The target is a TNase-like domain-containing protein from unclassified Flavobacteriaceae.

Target sequence: MKKLLLVLFFIPLVSFGQTHSIKRVIDGDTFIIDNGERVRMIGINAPELKDQFGIESKNHLEKLIQYKQVTLVKDDLTKNRDYFKRLLRYVYVGETDISLKMISDGFAKAYLKYKFSKAEQYKLAAKD

Starting binder: QEEEKDQLAFEIDSIYKELYSEGGNEENYKAFEPIREKLDNPENLSLSELEDLAKQALEIVEKAEKQ

Backbone model:
């Protein structure tokens, strides 16, 4: 028993950025974290809530993140914040890229009219 | 500059969706309608004109947040 514990002690901690709880999901591409910051997900565009599938898109994002810890990752090719002071971030739950998941599940579209590092990956996911 | 305009136009249109979520009232949507109409053809707008629209949109958003 005691000898098996030594093996587990050498597993390196994965060093991610700080994780956050979700305060509120706004729509399928925007949410608020526990410190009050608004996060606009890079490279994705969800339907408006008043439009068809807008509520379904929001509900899907809630399913993916609402009771999870998320990691927020900045892209060096984008601004830190948009004009409205929302954080521009990639969003992960564990190793899952949530924007990519929203696109591949059919609940949001890739938005490719400005440069971001994962654009090719999101473009390919949108075709499937 | 063209990419800067595209990004700002997208940001303005994107914040419109938040107005619905932040209290979803018809007054705020009506105030935003002229802005959205101009964004239908953003290639016809200068960067300065887009910045003026962004300021108008921000005023609407800030008013909605205080309601």

All structures and binding outcomes here come from a predictive model, not from measurement.

The first design makes the swaps F10L/I12Q in the starting binder, which is the initial baseline. On the binder's first helix, F10 rests against target R40, N45, Y111 and Y114, and I12 against target F84. As a result of F10L/I12Q, much of the predicted affinity is lost. The model cannot place the binder reliably. Losing an aromatic ring beside the tyrosines, or putting a polar group beside F84, could be responsible.

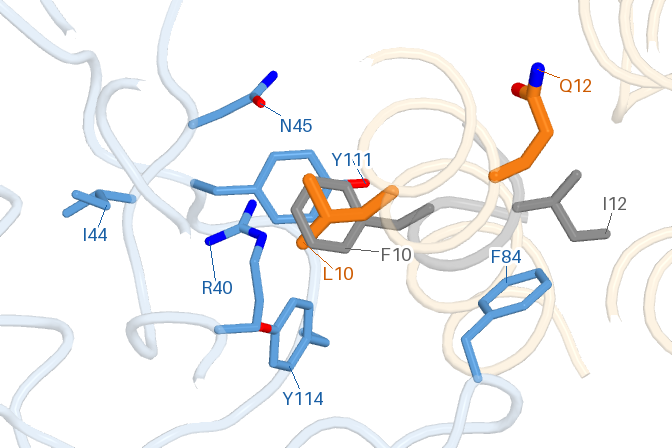
F10L/I12Q near target F84, Y111 and Y114, with old side chains gray, new ones orange and target residues blue. In every panel, a dashed line is a polar contact in that particular model; only those that persist from model to model count as bonds in the text.

F10M/I12M/E22A/A57F changes the same two positions, along with E22, which forms salt bridges with target R24 and R38, and third-helix A57, which touches target F84. Predicted binding under these swaps is severely impaired. M10 keeps the tyrosines but loses R40 and N45, M12 and F57 both meet F84, and A22 has no lasting partner. Retaining hydrophobic contact apparently does not make up for the lost packing and charge pairing.

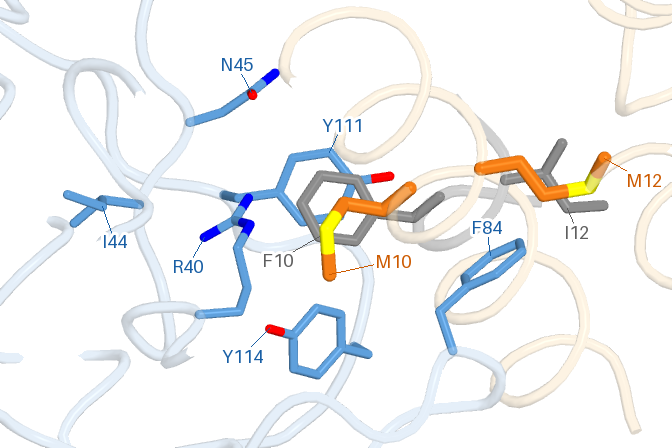
F10M/I12M with target R40, N45, F84, Y111 and Y114.

E11H/Y16Q/E22Y/A57V revisits binder E22 and A57. It also replaces E11, which pairs with target K79, lies against D82 and F84 and hydrogen-bonds to the Y83 backbone, and Y16, which touches target E48 and K50. Predicted affinity is flagged as sharply down. No dependable complex emerges, possibly because two acids that faced basic target residues disappear together.

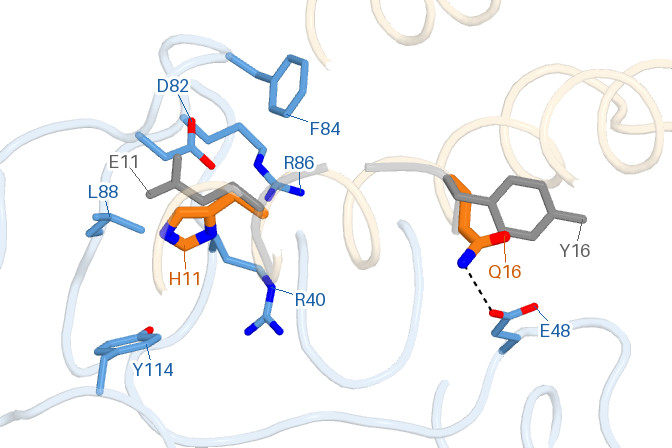
E11H/Y16Q with target E48, D82, F84 and R86.

Y16E/R36M alters the binder residues facing target E48 and K50. Y16 touches both, while second-helix R36 pairs with E48 and sits near the like-charged K50. The variant is predicted to bind about as strongly as the baseline and is not kept. E16 lands near the like-charged E48, and M36 makes no lasting contact. This edge of the interface seems to contribute little.

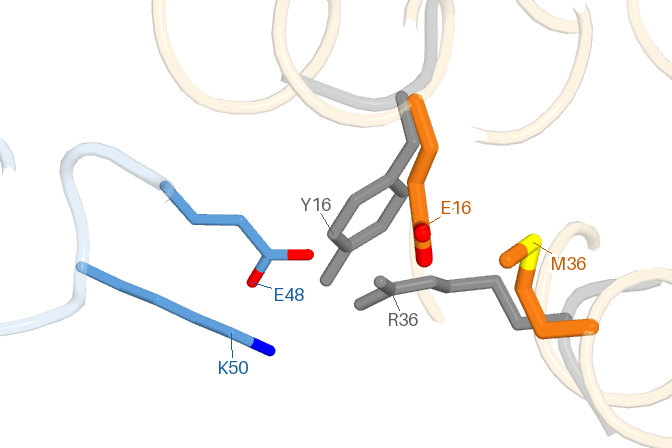
Y16E/R36M beside target E48 and K50.

F10Y/A54L adds a hydroxyl to the binder ring beside target Y111 and Y114 and enlarges third-helix A54, which touches target Y83. The predicted call is much worse. The binding arrangement becomes uncertain. Either site may lack spare room, but the two effects cannot be separated.

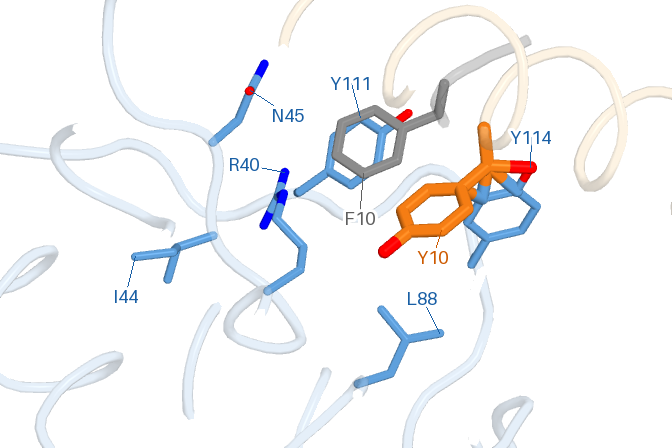
F10Y among target R40, N45, Y111 and Y114.

E18Q/A54H again enlarges the alanine beside target Y83 and neutralizes binder E18, which lies against target I26 and pairs with R38. With these swaps, a large loss of affinity is predicted. The model finds no convincing placement. The missing charge could matter, although crowding at position 54 would account for both this design and the previous one.

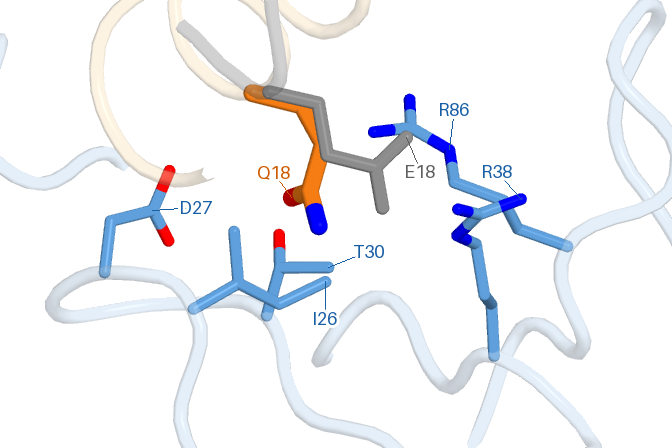
E18Q laid onto the earlier design's pose, with target I26, D27, T30 and R38.

E3D/I12Y/S14W/K17T runs along the first helix. Binder E3 contacts target K115, I12 touches F84, and S14 hydrogen-bonds to R40 and R86. Binder K17 pairs with target D29, hydrogen-bonds to N45 and the A46 backbone, and lies near E48 and R40. Modelled binding is badly impaired, and the complex is left undefined. Tryptophan may be too bulky for the site between the arginines, though any of the swaps could contribute.

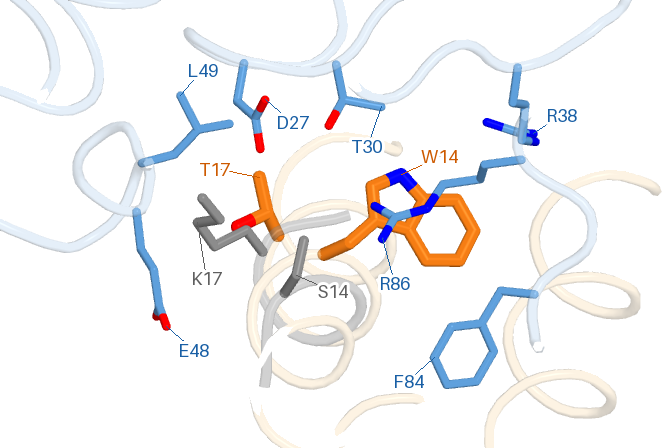
K17T/S14W with target D27, R38, E48 and R86.

I15V/E18S shortens two first-helix side chains. I15 touches target F84 and R86, and E18 contacts target I26 and R38. The predicted affinity flag is up, and this design becomes the baseline. V15 keeps its partners, S18 hydrogen-bonds to target D27 and T30, and binder E22 now reaches I26. Smaller side chains may let the helix settle closer, with the serine hydroxyl serving as a short-range donor to the aspartate.

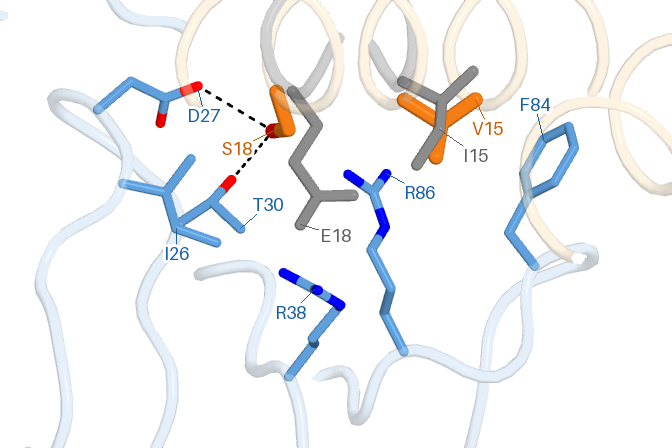
E18S/I15V with target I26, D27, T30, F84 and R86.

E11K/I12V reverses the binder charge facing target K79 and trims the isoleucine against target F84. The variant is expected to bind far less strongly than the baseline. It has no trustworthy pose. Repulsion between K11 and K79 is a plausible cause, perhaps compounded by thinner packing around F84.

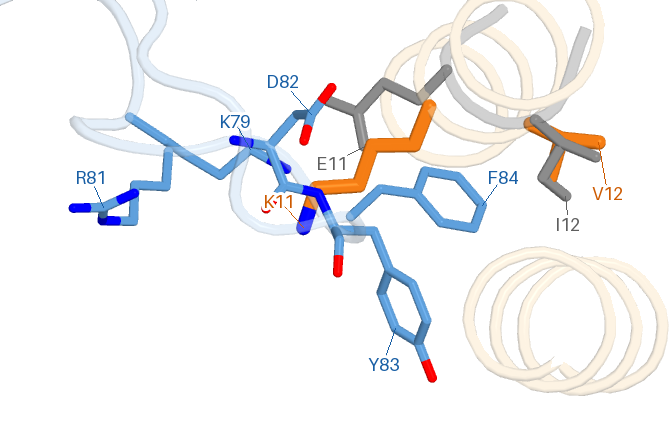
E11K/I12V laid onto the earlier design's pose, beside target K79, D82, Y83 and F84.

In Q7I/S14D/S21G/Y29F, binder Q7 starts out against target Y114, S14 hydrogen-bonds to R40 and R86, and S21 touches I26 and L49. Binder Y29, on the second helix, has no regular target contact. The computed call is better, and all four swaps carry forward. D14 forms salt bridges with both arginines, despite the nearby target D29. I7 lies against Y114 and hydrogen-bonds to it through its backbone, G21's backbone bonds to target R24, and F29 stays out of contact. Charge pairing at 14 is an attractive explanation, but it is not isolated.

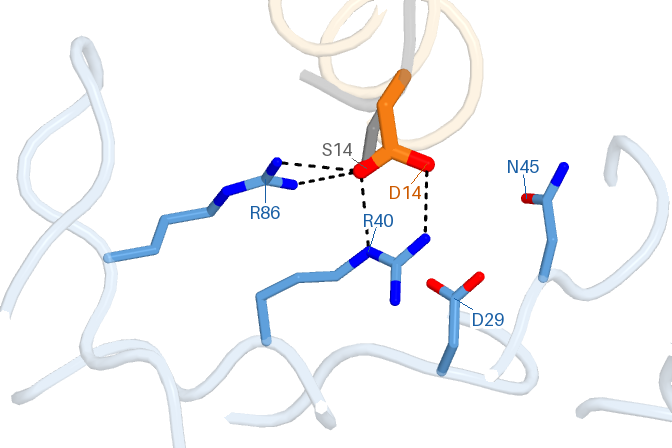
S14D with target D29, R40, N45 and R86.

D6E/F10Q/D14T/E22D changes binder D6, which contacts target Y114, and F10, which touches N45, Y111 and Y114. It also replaces D14, paired with target R40 and R86, and E22, which contacts R24, I26 and R38. As a result, predicted affinity falls steeply. E6 shifts to target K113, Q10 keeps only Y111, T14 hydrogen-bonds to R86 but not R40, and D22 retains only R24. Several anchors probably weaken at once, and aspartate looks too short to reach R38 from position 22.

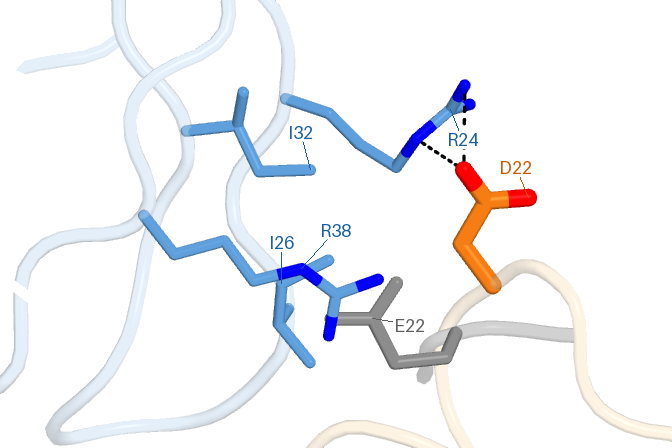
E22D with target R24, I26 and R38.

I12S/D14L replaces the hydrophobic binder residue against target F84 and the acid between target R40 and R86. Predicted binding is heavily impaired, with no reliable docking. Each swap appears mismatched, putting a small polar group beside an aromatic ring and a hydrocarbon between charges.

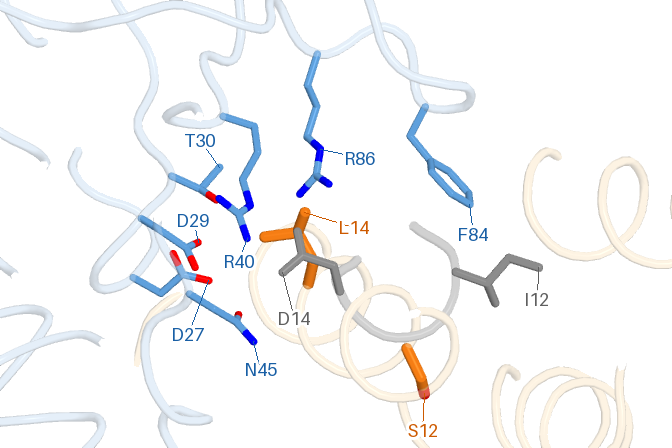
D14L/I12S laid onto the earlier design's pose, with target R40, F84 and R86.

E51F/L58W puts aromatics on the third helix, where E51 only grazes target Y83 and L58 touches both Y83 and F84. Modelled affinity is flagged as far down. F51 meets Y83, but W58 keeps only F84. Binder A57 loses F84, S18 loses target D27, and E22 loses I26. The added bulk may shift the binder enough to disturb distant contacts.

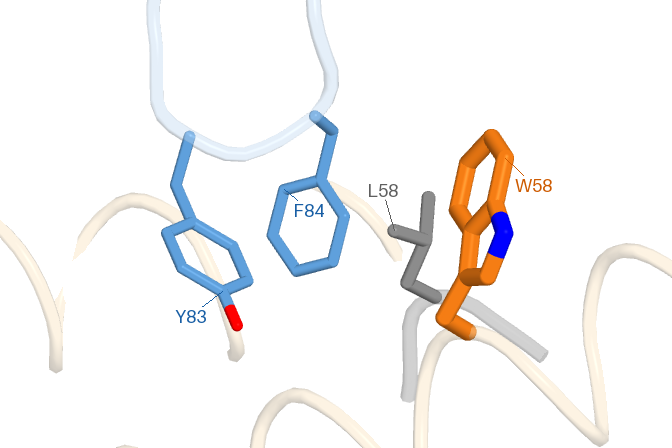
L58W beside target Y83 and F84.

I7Q/D14S/S18E/Y20R restores three starting residues and replaces Y20, which touches target L49. In the baseline, I7 contacts target Y114, D14 pairs with R40 and R86, and S18 bonds to D27. The variant is predicted to bind less strongly than the baseline. Q7 stays against Y114, and R20 touches target K50. S14 offers the arginines only hydrogen bonds, while E18 pairs with target R38 and R86 as binder E22 loses R38 and I26. The acid therefore seems better placed at 14 than at 18.

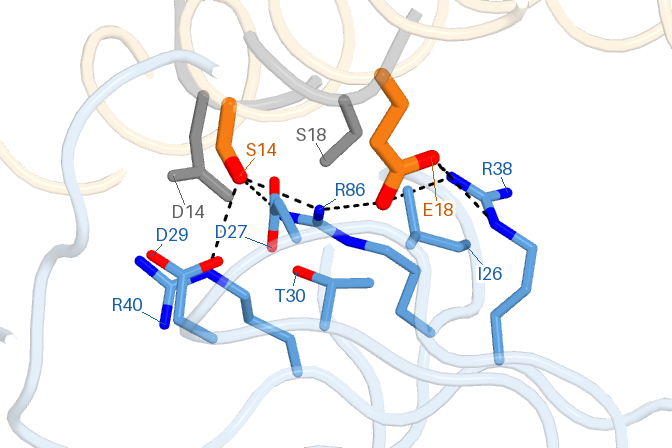
S18E/D14S with target D27, R38, R40 and R86.

I7Q/V15A repeats the reversion beside target Y114 and shrinks V15, which touches target F84. The predicted call is no real difference, so the baseline stands. Q7 and A15 keep those partners, and binder V61 now reaches F84, perhaps compensating for the smaller residue. Isoleucine at 7 appears dispensable, which points to other swaps as the cause of the previous decline.

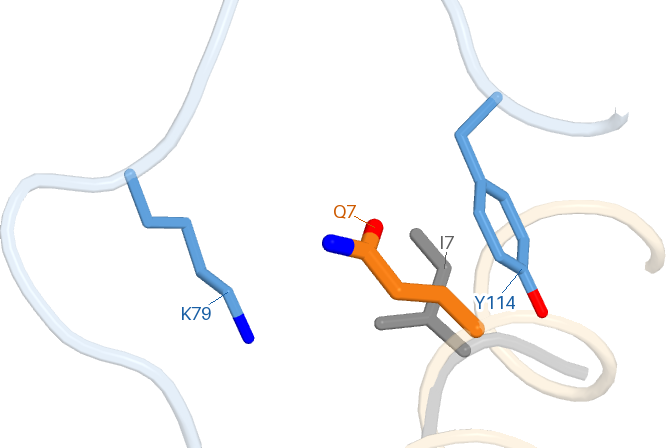
I7Q with target K79 and Y114.

D14R/E22M removes the binder acid facing target R40 and R86 and the one facing R24 and R38. With this pair, much of the expected affinity is lost. R14 pairs with target D27 and D29 but sits near the like-charged R40. M22 touches I26 and bonds to R24 through its backbone. Binder F10 loses Y114, and E11 loses K79 and the Y83 backbone. The new salt bridges apparently do not replace the old ones and may pull the helix out of position.

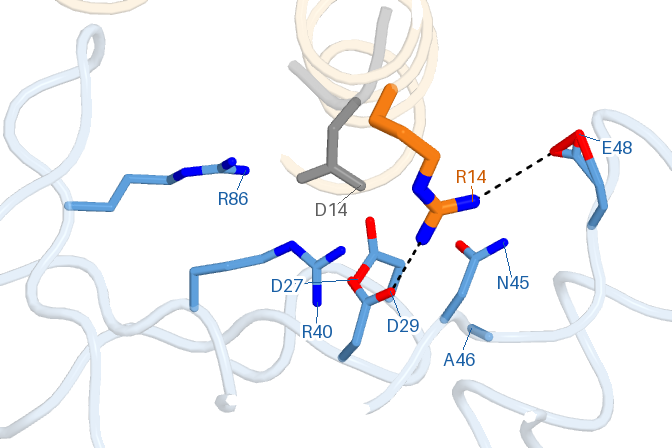
D14R with target D27, D29, R40 and R86.

Y20R/E65R replaces the binder tyrosine against target L49 and the third-helix glutamate paired with target R38. Predicted binding is improved, and this design becomes the baseline. R20 still touches L49. R65 lies against R38 and hydrogen-bonds to the backbone of target F84. That bond may help, but the contacts do not fully explain the gain, since R65 is near the positive R38 and R86 and binder E22 loses its salt bridge to R24.

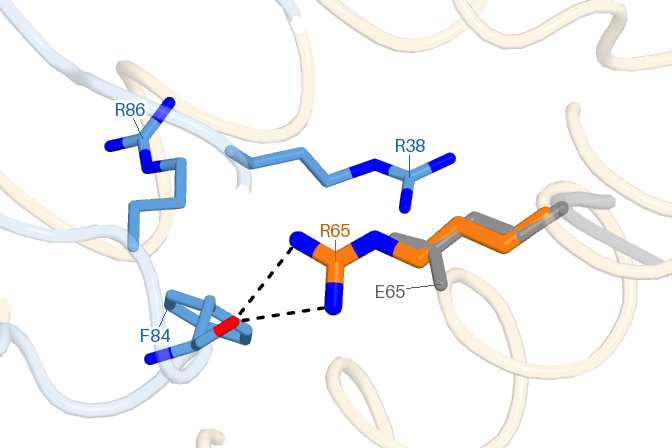
E65R with target R38, F84 and R86.

V15F/E22Q enlarges the binder valine against target F84 and R86 and neutralizes E22, which touches target I26 and pairs with R38. The predicted affinity flag is well down. F15 keeps only F84, Q22 still touches I26 but has a hydrogen bond to R38 in place of the salt bridge, and binder R65 loses R38 and the F84 backbone. Crowding at 15 and the missing charge at 22 are both plausible causes.

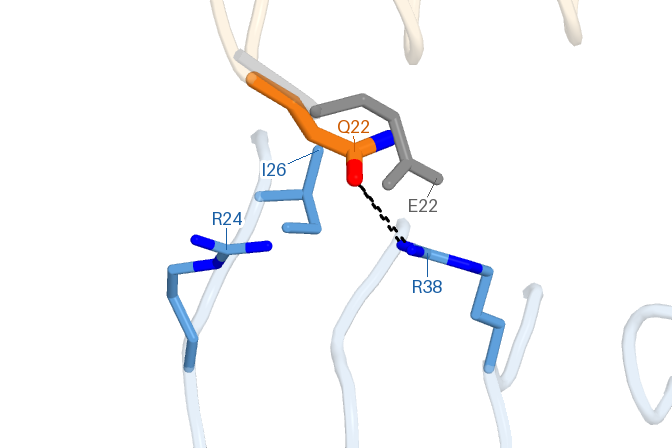
E22Q with target R24, I26 and R38.

The best design overall carries Q7I/S14D/I15V/E18S/Y20R/S21G/Y29F/E65R. It is predicted to bind far better than the starting binder, with a confidently modelled interface.

Final binder: QEEEKDILAFEIDDVYKSLRGEGGNEENFKAFEPIREKLDNPENLSLSELEDLAKQALEIVEKARKQ

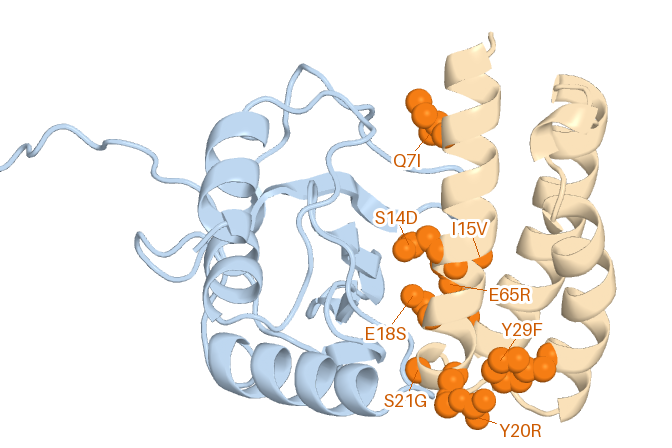
The whole final complex, with the target pale blue, the binder pale orange and side chains that differ from the start as orange spheres.

The predictions favor a binder whose first helix presents acids to the target's basic residues: E11 to K79, D14 to R40 and R86, and E22 to R38. Between these, they favor a small hydrogen-bond donor at 18, facing target D27. The target's aromatics are best served by F10 against Y111 and Y114, and by binder L8, I12, V15, A54, A57 and L58 around Y83 and F84. Position 15 accepts valine or alanine. G21 and R65 provide hydrogen bonds involving backbone atoms and each belongs to an improved design, while positions 7, 16 and 36 look tolerant.

The predictions disfavor replacing binder F10, E11, I12 or E22, putting a bulky or positive residue at 14, and adding bulk at 15, 54, 57 or 58. Every design combines several swaps, so these preferences are inferred from recurring patterns, and none is established for a single residue.